The site on this target, a sigma factor-like helix-turn-helix DNA-binding protein from Streptomyces lydicus, poses a mixed chemical problem. Its helices expose leucines and a phenylalanine, which shed water readily, while neighbouring serine-rich loops offer polar groups that need hydrogen-bond partners when covered. A binder has to accommodate both.

Target sequence: MTASLGYTAFRLLYEDVYLTYAERRLGDRQAASGAVLAAFGALSAVWGEVLSSSSPAAIAWQVLDHAVCAGRPECGTAQGVDALRDVLPAEQADAVLIHRCMGMSVREAAALMGIEESTLAALLRMAERNLPRG

Starting design, a 77-residue helical minibinder: SSEKELEELEERIKKALKKVSKLREKENVIAREKFKEIARKIIEIQQGMARGENPNAIEELKEVLKELRELKKMLEQ

Modelled complex:
């Protein structure tokens, strides 16, 4: 009925960062807002299971990615909007976007994605090898 | 009962958290970082409660409420 304390804290902690990420992925502020709203709606429906999991952040991150993917325009080519995913595997693209484009620290980016800092650092190193040289 | 005490405490914390979140819209780096710290602590306490692993949850939540009240006071100056 009313949102739990844990859900409320999680949403207040991450909603703005989720909006920034979604806007960078979708290139459209309204589409980003819709994706984030859908993601938190889905999380609310299963919050007890999310909270009991090993990593609520990791589950929430996957739910957000699904909502963002569903919000991408099918017919329109948004050149350069989701360019990192055109050239990098999804996790590497996200690591670069969050850390380098959005300016989040390795620690904060890892927490956001629900992964270890060492895993994020490895993703960034792999992305550096895979990025085209300008 | 302690179940009612917990529920009432959680509702008071939720209300305080929402209030502080609105107040921190005024850009204050120190307050923003403290808010994040408190929110993460709440999630950890709630996760421990969900797993049956936190016998001190009520005392920890009371400390969280105190921290939120102190942050609110700082932001209202």
């Amino acid at each position: 009925m009313t949102a739990s304390l844990g859900y409320t804290a999680f949403r207040l902690l991450y909603e703005d960062v989720y909006l920034t990420y979604a806007e960078r992925r979708l290139g459209d502020r309204q589409a980003a807002s819709g994706a984030v709203l859908a993601a938190f709606g889905a999380l609310s429906a299963v919050w007890g299971e999310v909270l009991s999991s090993s990593s609520p952040a990791a589950i929430a991150w996957q739910v957000l990615d699904h909502a963002v993917c569903a919000g991408r325009p099918e017919c329109g080519t948004a050149q350069g909007v989701d360019a990192l995913r055109d050239v990098l595997p999804a996790e590497q693209a996200d690591a670069v976007l969050i850390h380098r484009c959005m300016g989040m620290s390795v620690r904060e980016a890892a927490a956001l994605m629900g992964i270890e800092e060492s895993t994020l650092a490895a993703l960034l190193r792999m992305a550096e090898r895979n990025l085209p040289r300008g | 009962s302690s179940e009612k005490e917990l529920e009432e405490l959680e509702e008071r914390i939720k209300k305080a958290l929402k209030k502080v979140s609105k107040l921190r819209e005024k850009e204050n780096v120190i307050a923003r970082e403290k808010f994040k710290e408190i929110a993460r602590k709440i999630i950890e306490i709630q996760q421990g409660m969900a797993r049956g692993e936190n016998p001190n949850a009520i005392e920890e939540l009371k400390e969280v409420l105190k921290e939120l009240r102190e942050l609110k006071k700082m932001l209202e100056q």

Every structure and outcome here is a computed prediction, with nothing measured in a lab. Each candidate is made from the best design so far, called the template, and compared with it. Substitutions always refer to the binder.

## Candidate 1

In the starting design, I13 rests on target L5 and A39 on target L13, while Q47 hydrogen-bonds to the backbone of target L51 and S53. What does I13R+A39Q+Q47R do to binding?

It severely impairs predicted binding, and no reliable bound arrangement emerges. Putting a charge and a larger polar group against leucines is a plausible cause, though the three substitutions cannot be separated.

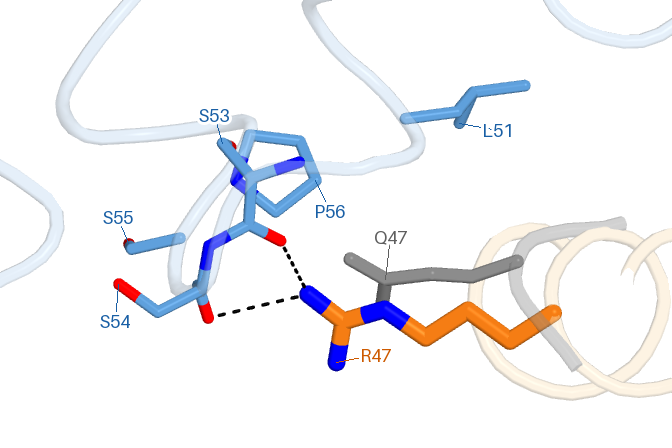
Q47R near target L51, S53 and P56, with the old side chain gray, the new one orange and target residues blue. In every panel, a dashed line is a polar contact in that particular model; only those that persist from model to model count as bonds in the text.

## Candidate 2

Binder I13 and I42 both touch target L5, and I42 also meets target A9. Is I13V+I42V a stronger binder than the template, or a weaker one?

Neither; it is predicted to bind equivalently. The valines keep those contacts, although binder L17 loses target L12. Slightly smaller hydrophobic groups seem sufficient here.

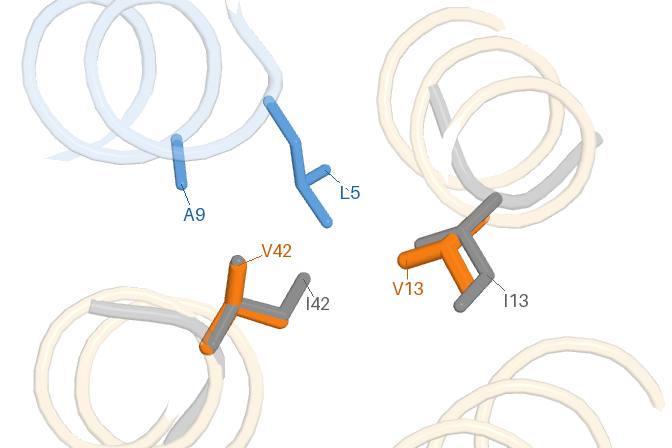
I42V and I13V beside target L5 and A9.

## Candidate 3

Binder I43 lies against target A9 and F10, and binder R51 hydrogen-bonds to the backbone of target S53. With I43R+R51D, would binding get stronger?

No, it is expected to weaken drastically, leaving no dependable model of the complex. Arginine may bring charge into a greasy patch, while aspartate lacks arginine's reach and hydrogen-bond donors. Either could be responsible.

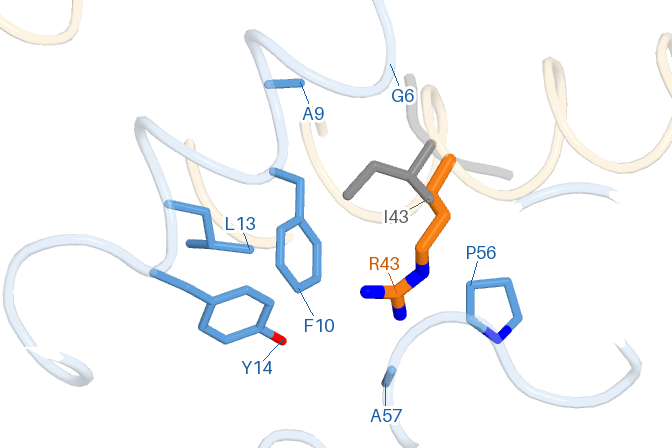
I43R among target A9, F10, L13 and P56.

## Candidate 4

Binder Q46 touches target L5, G6 and L51 and hydrogen-bonds to the G6 backbone. Binder Q47 bonds to the backbone of target L51 and S53 and leans on L51 and P56. What is the effect of Q46M+Q47H?

Positive, by prediction. M46 gives up the hydrogen bond but keeps the packing, and H47 retains the S53 bond and its packing partners. Binder R51 gains a backbone bond to target S52 and settles against S52 and S53. Methionine may suit the flanking leucines better than an amide does, but the credit belongs to the pair. This candidate becomes the template.

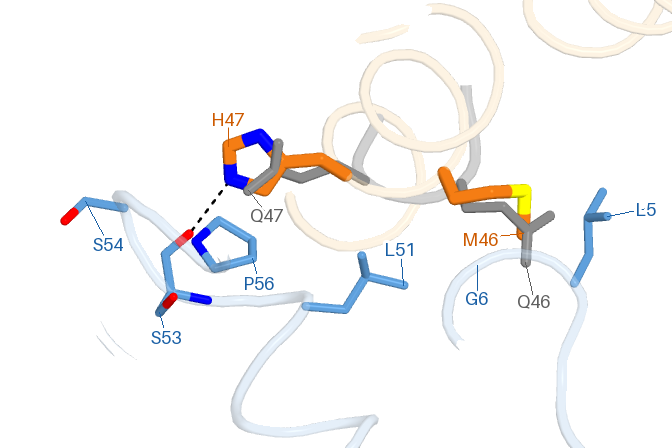
Q47H and Q46M with target L5, G6, L51, S53 and P56.

## Candidate 5

Binder E10 touches target L5, A39 touches target L13, and M46 spans target L5, G6 and L51. Is E10M+A39D+M46N likely to strengthen binding?

No, predicted binding falls sharply, and the binder finds no convincing placement. Aspartate against a leucine is a likely liability, and asparagine shortens the side chain at 46. Both collapses involving position 39 put a larger polar group there, though never alone.

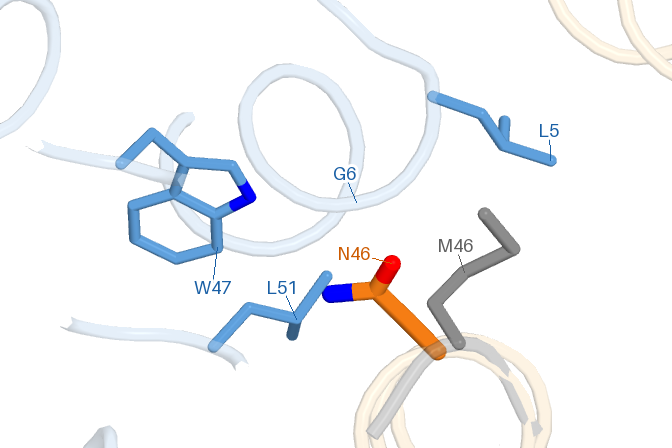
M46N near target L5, G6, W47 and L51, with the variant laid onto the earlier design's pose.

## Candidate 6

Binder E33 sits near the like-charged target E108, I43 covers target A9 and F10, and M46 meets target L5, G6 and L51. Is E33Y+I43V+M46L an upgrade or a downgrade?

Neither; the prediction is a sideways move. Y33 has no lasting target contact, V43 keeps its partners, and L46 keeps both leucines but loses G6. Hydrophobic character is preserved, and removing the charge clash brings no evident net gain.

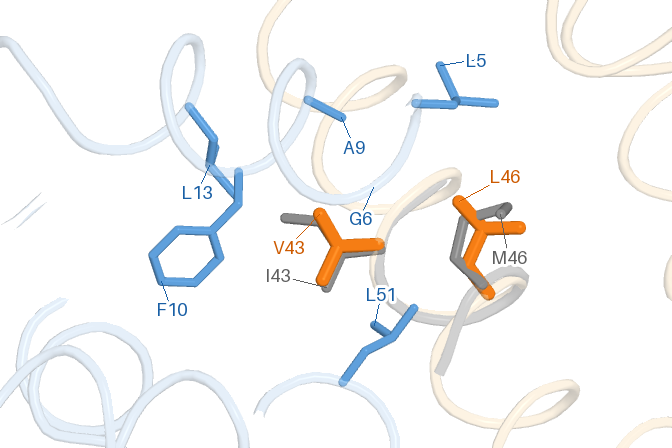
I43V and M46L facing target L5, G6, A9, F10 and L51.

## Candidate 7

Binder I13 contacts target L5, and I43 contacts target A9 and F10. How does I13T+I43F affect binding?

It leaves predicted binding essentially unchanged. T13 still meets L5, while F43 gives up A9 and reaches target F10, W47, L51 and P56. There appears to be room for a ring, but wider contact does not improve this pair.

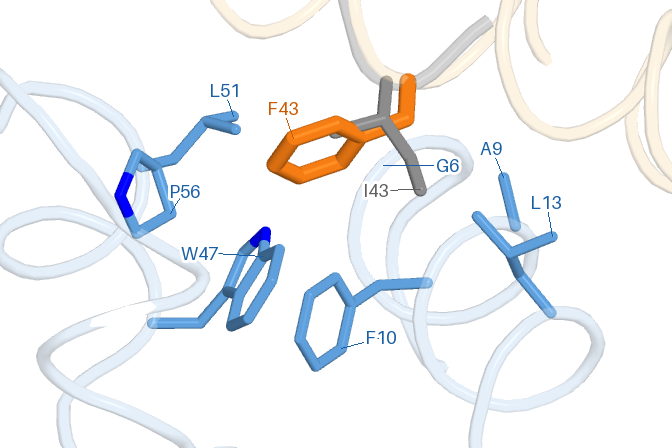
I43F among target A9, F10, W47, L51 and P56.

## Candidate 8

Binder S21 touches target L12, whereas E76, on the binder's third helix, has no regular target partner. Is S21A+E76L the stronger binder or the weaker?

Neither, in the prediction. A21 still touches L12 and L76 stays out of the interface, so the serine hydroxyl seems dispensable.

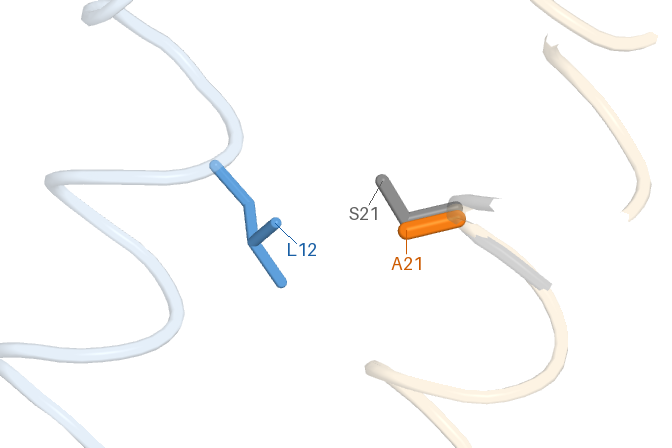
S21A beside target L12.

## Candidate 9

Binder E10 rests on target L5, R24 only grazes target L12, and M46 contacts target L5, G6 and L51. Would E10L+R24K+M46Y tighten binding?

No, modelled binding stays about the same. Y46 keeps methionine's partners, L10 just brushes L5, and K24 makes no sustained contact. Binder K14 and L17 slip off target T8, and H47 off target L51, suggesting that the ring fits with some rearrangement.

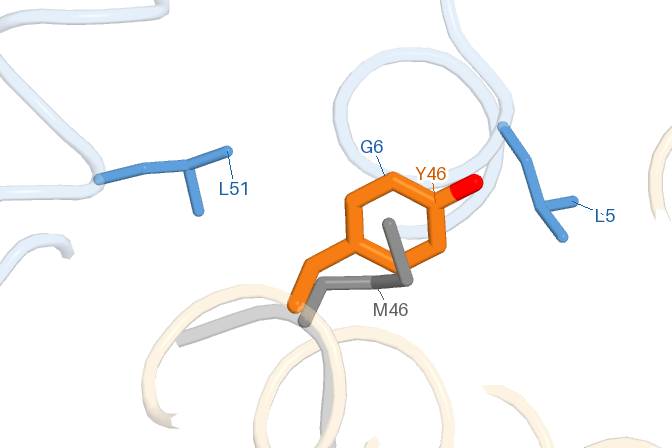
M46Y against target L5, G6 and L51.

## Candidate 10

Binder A39 sits against target L13, and A50 against target L51. What is the effect of A39G+A50V?

Negative, as computed. G39 hardly reaches target A9 and L13, while V50 touches both L51 and S52. Glycine removes a packing methyl and tends to loosen helices, which may explain the loss, although crowding by valine is also possible.

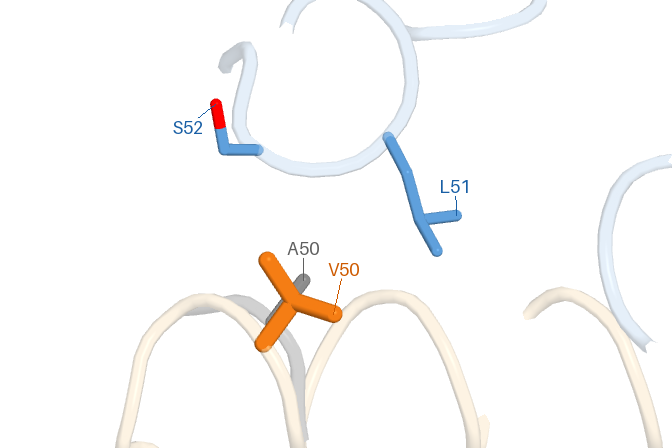
A50V next to target L51 and S52.

## Candidate 11

Binder E5 and E8 make no steady contact with the target. Binder K14 hydrogen-bonds to the backbone of target A3 and lies along L5 and T8. Is E5A+E8K+K14E likely to help?

No, it is probably neutral. A5 and K8 remain uninvolved, while E14 hydrogen-bonds to target S4 and T8 and still touches L5. Hydroxyls can donate as well as accept hydrogen bonds, which may let this edge accommodate either charge.

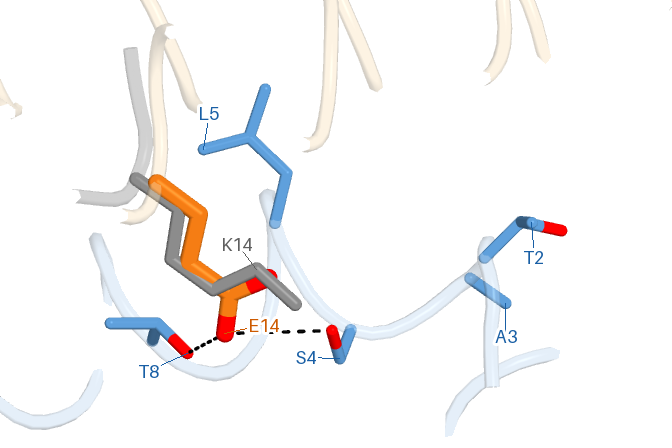
K14E with target A3, S4, L5 and T8.

## Candidate 12

Binder E10 touches target L5, K14 bonds to the backbone of target A3, and R51 bonds to the backbone of target S52 and S53. Is E10N+K14Y+R51K an upgrade or a downgrade?

Neither; predicted binding holds level. N10 keeps L5, Y14 lies on target T2 and T8, and K51 touches S52. The backbone bonds from positions 14 and 51 disappear, so they seem not to be essential.

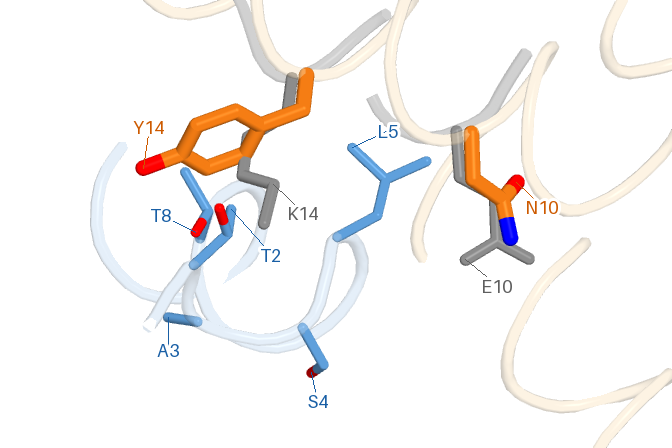
K14Y and E10N near target T2, A3, L5 and T8.

## Candidate 13

Binder L17 covers target T8, A9 and L12, and R51 hydrogen-bonds to the loop at target S52 and S53. What does L17H+R51F do to binding?

It greatly impairs predicted binding. H17 keeps A9 and L12 but loses T8, and F51 lies along target S52, S53 and S54 without hydrogen bonds. Lysine lost those bonds harmlessly, so their absence is an incomplete explanation. A polar ring on the hydrophobic helix, or a nonpolar ring on the polar loop, may be the trouble.

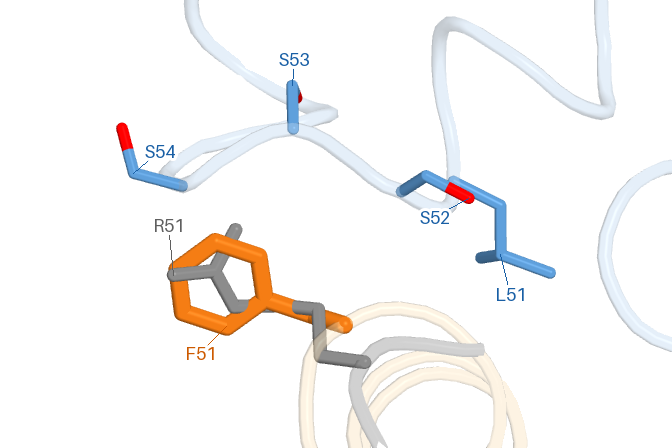
R51F along target S52, S53 and S54.

## Candidate 14

Binder E33 lies close to target E108, and I43 meets target A9 and F10. Is E33S+I43Y stronger or weaker than the template?

Neither; it is expected to bind equivalently. S33 has no persistent contact, and Y43 touches target F10 and P56. Binder K36 gains a salt bridge to target D16, and binder R40 a hydrogen bond to target Y14, but binder L17 loses target T8 and A9. These shifts may cancel.

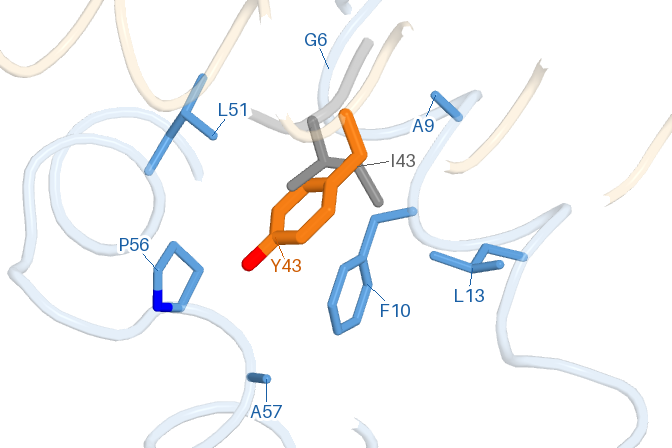
I43Y near target A9, F10 and P56.

## Candidate 15

Binder E11 scarcely reaches target T2, while I42 rests on target L5 and A9. If the binder carried E11D+I42V, would it bind more strongly?

No, predicted binding would stay about the same. D11 is out of contact and V42 keeps both partners, although binder L17 loses target T8 and L12. Valine again seems adequate.

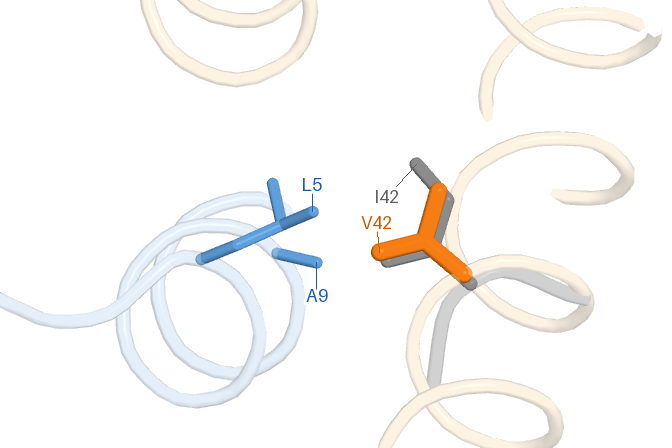
I42V against target L5 and A9.

## Candidate 16

Binder K18 touches target T8, and M46 touches target L5, G6 and L51. What is the effect of K18Y+M46T?

Neutral, according to the prediction. Y18 keeps T8 and hydrogen-bonds to target R11, while T46 trades L51 for target T2. The new bond might offset lost packing, or position 46 may simply tolerate a smaller, partly polar group.

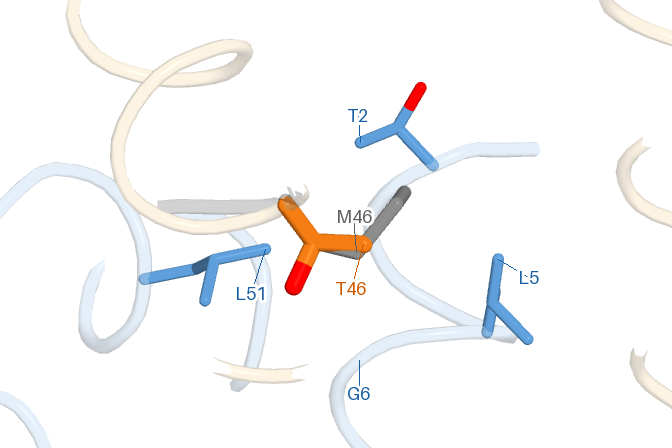
M46T with target T2, L5, G6 and L51.

## Candidate 17

Binder R40 leans on target L13, and I43 on target A9 and F10. Is R40E+I43Y likely to strengthen binding?

No, it probably weakens it. E40 still touches L13 and Y43 meets target F10 and P56, while binder L17 loses target T8 and A9 and binder K18 loses T8. Tyrosine was tolerated in candidate 14, where R40 bonded to target Y14, so it may depend on that compensation.

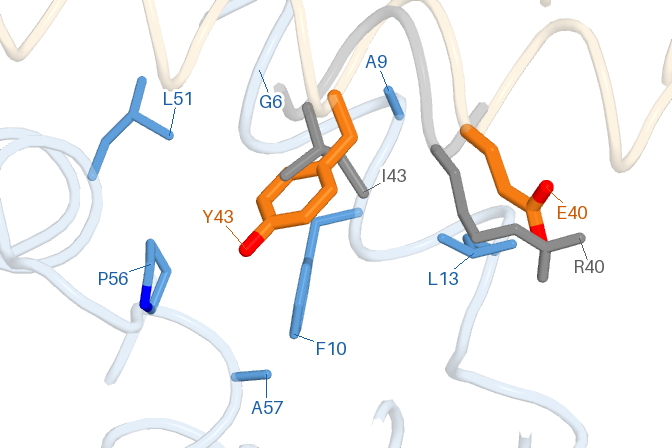
I43Y and R40E near target F10, L13 and P56.

## Candidate 18

Binder E33 is near target E108, R40 touches target L13, and K72 has no stable target contact. Is E33I+R40E+K72A an upgrade or a downgrade?

A predicted upgrade, and it becomes the template. E40 keeps L13, while I33 and A72 make no steady contacts. Relieving repulsion from E108 could help, but tyrosine and serine at 33 did so without a net gain, and R40E also appeared in a weaker candidate. The contacts do not explain this improvement.

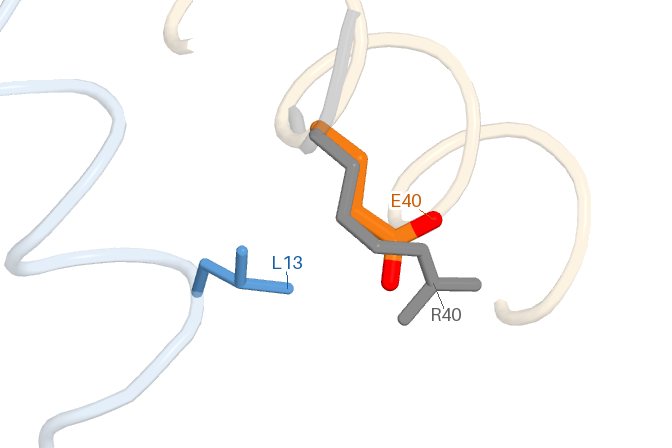
R40E beside target L13.

## What the target asks for

The best design carries E33I+R40E+Q46M+Q47H+K72A. It is predicted to bind far better than the start, with a confidently modelled interface.

Final sequence: SSEKELEELEERIKKALKKVSKLREKENVIARIKFKEIAEKIIEIMHGMARGENPNAIEELKEVLKELRELAKMLEQ

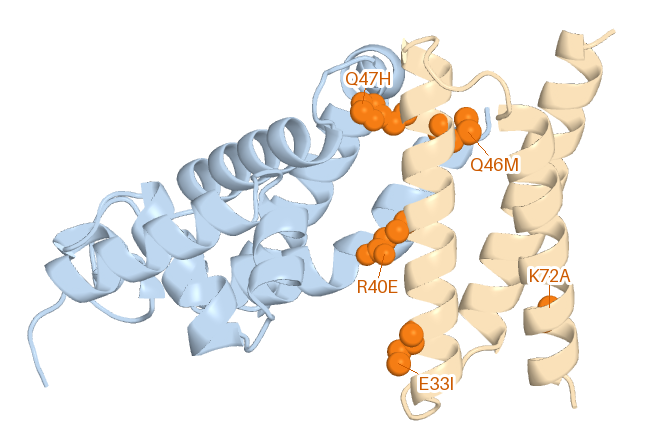
The whole final complex, with the target pale blue, the binder pale orange and side chains that differ from the start as orange spheres.

The predictions favor hydrophobic coverage of target L5, A9, F10, L12 and L13, supplied by binder I13, L17, F35, A39, I42 and I43. Valine is tolerated at 13, 42 and 43, and rings at 43 bring no net gain. Position 39 appears to need alanine's small nonpolar side chain, since every candidate replacing it fares worse.

Near target L51 and the serine loop, the predictions favor M46 paired with H47, although 46 also accommodates leucine, tyrosine and threonine. Beside them, they favor alanine at 50 and a long, positively charged side chain at 51. Binder K36 keeps a salt bridge to target E108, and I33, E40 and A72 are supported only as a set. Positions 10, 14 and 18 are more permissive.

The main thing to avoid appears to be new charge or polar bulk against the hydrophobic patch, at 13, 17, 39 or 43, with aspartate or phenylalanine at 51 also suspect. Each warning comes from combined substitutions, so none is established for a single residue.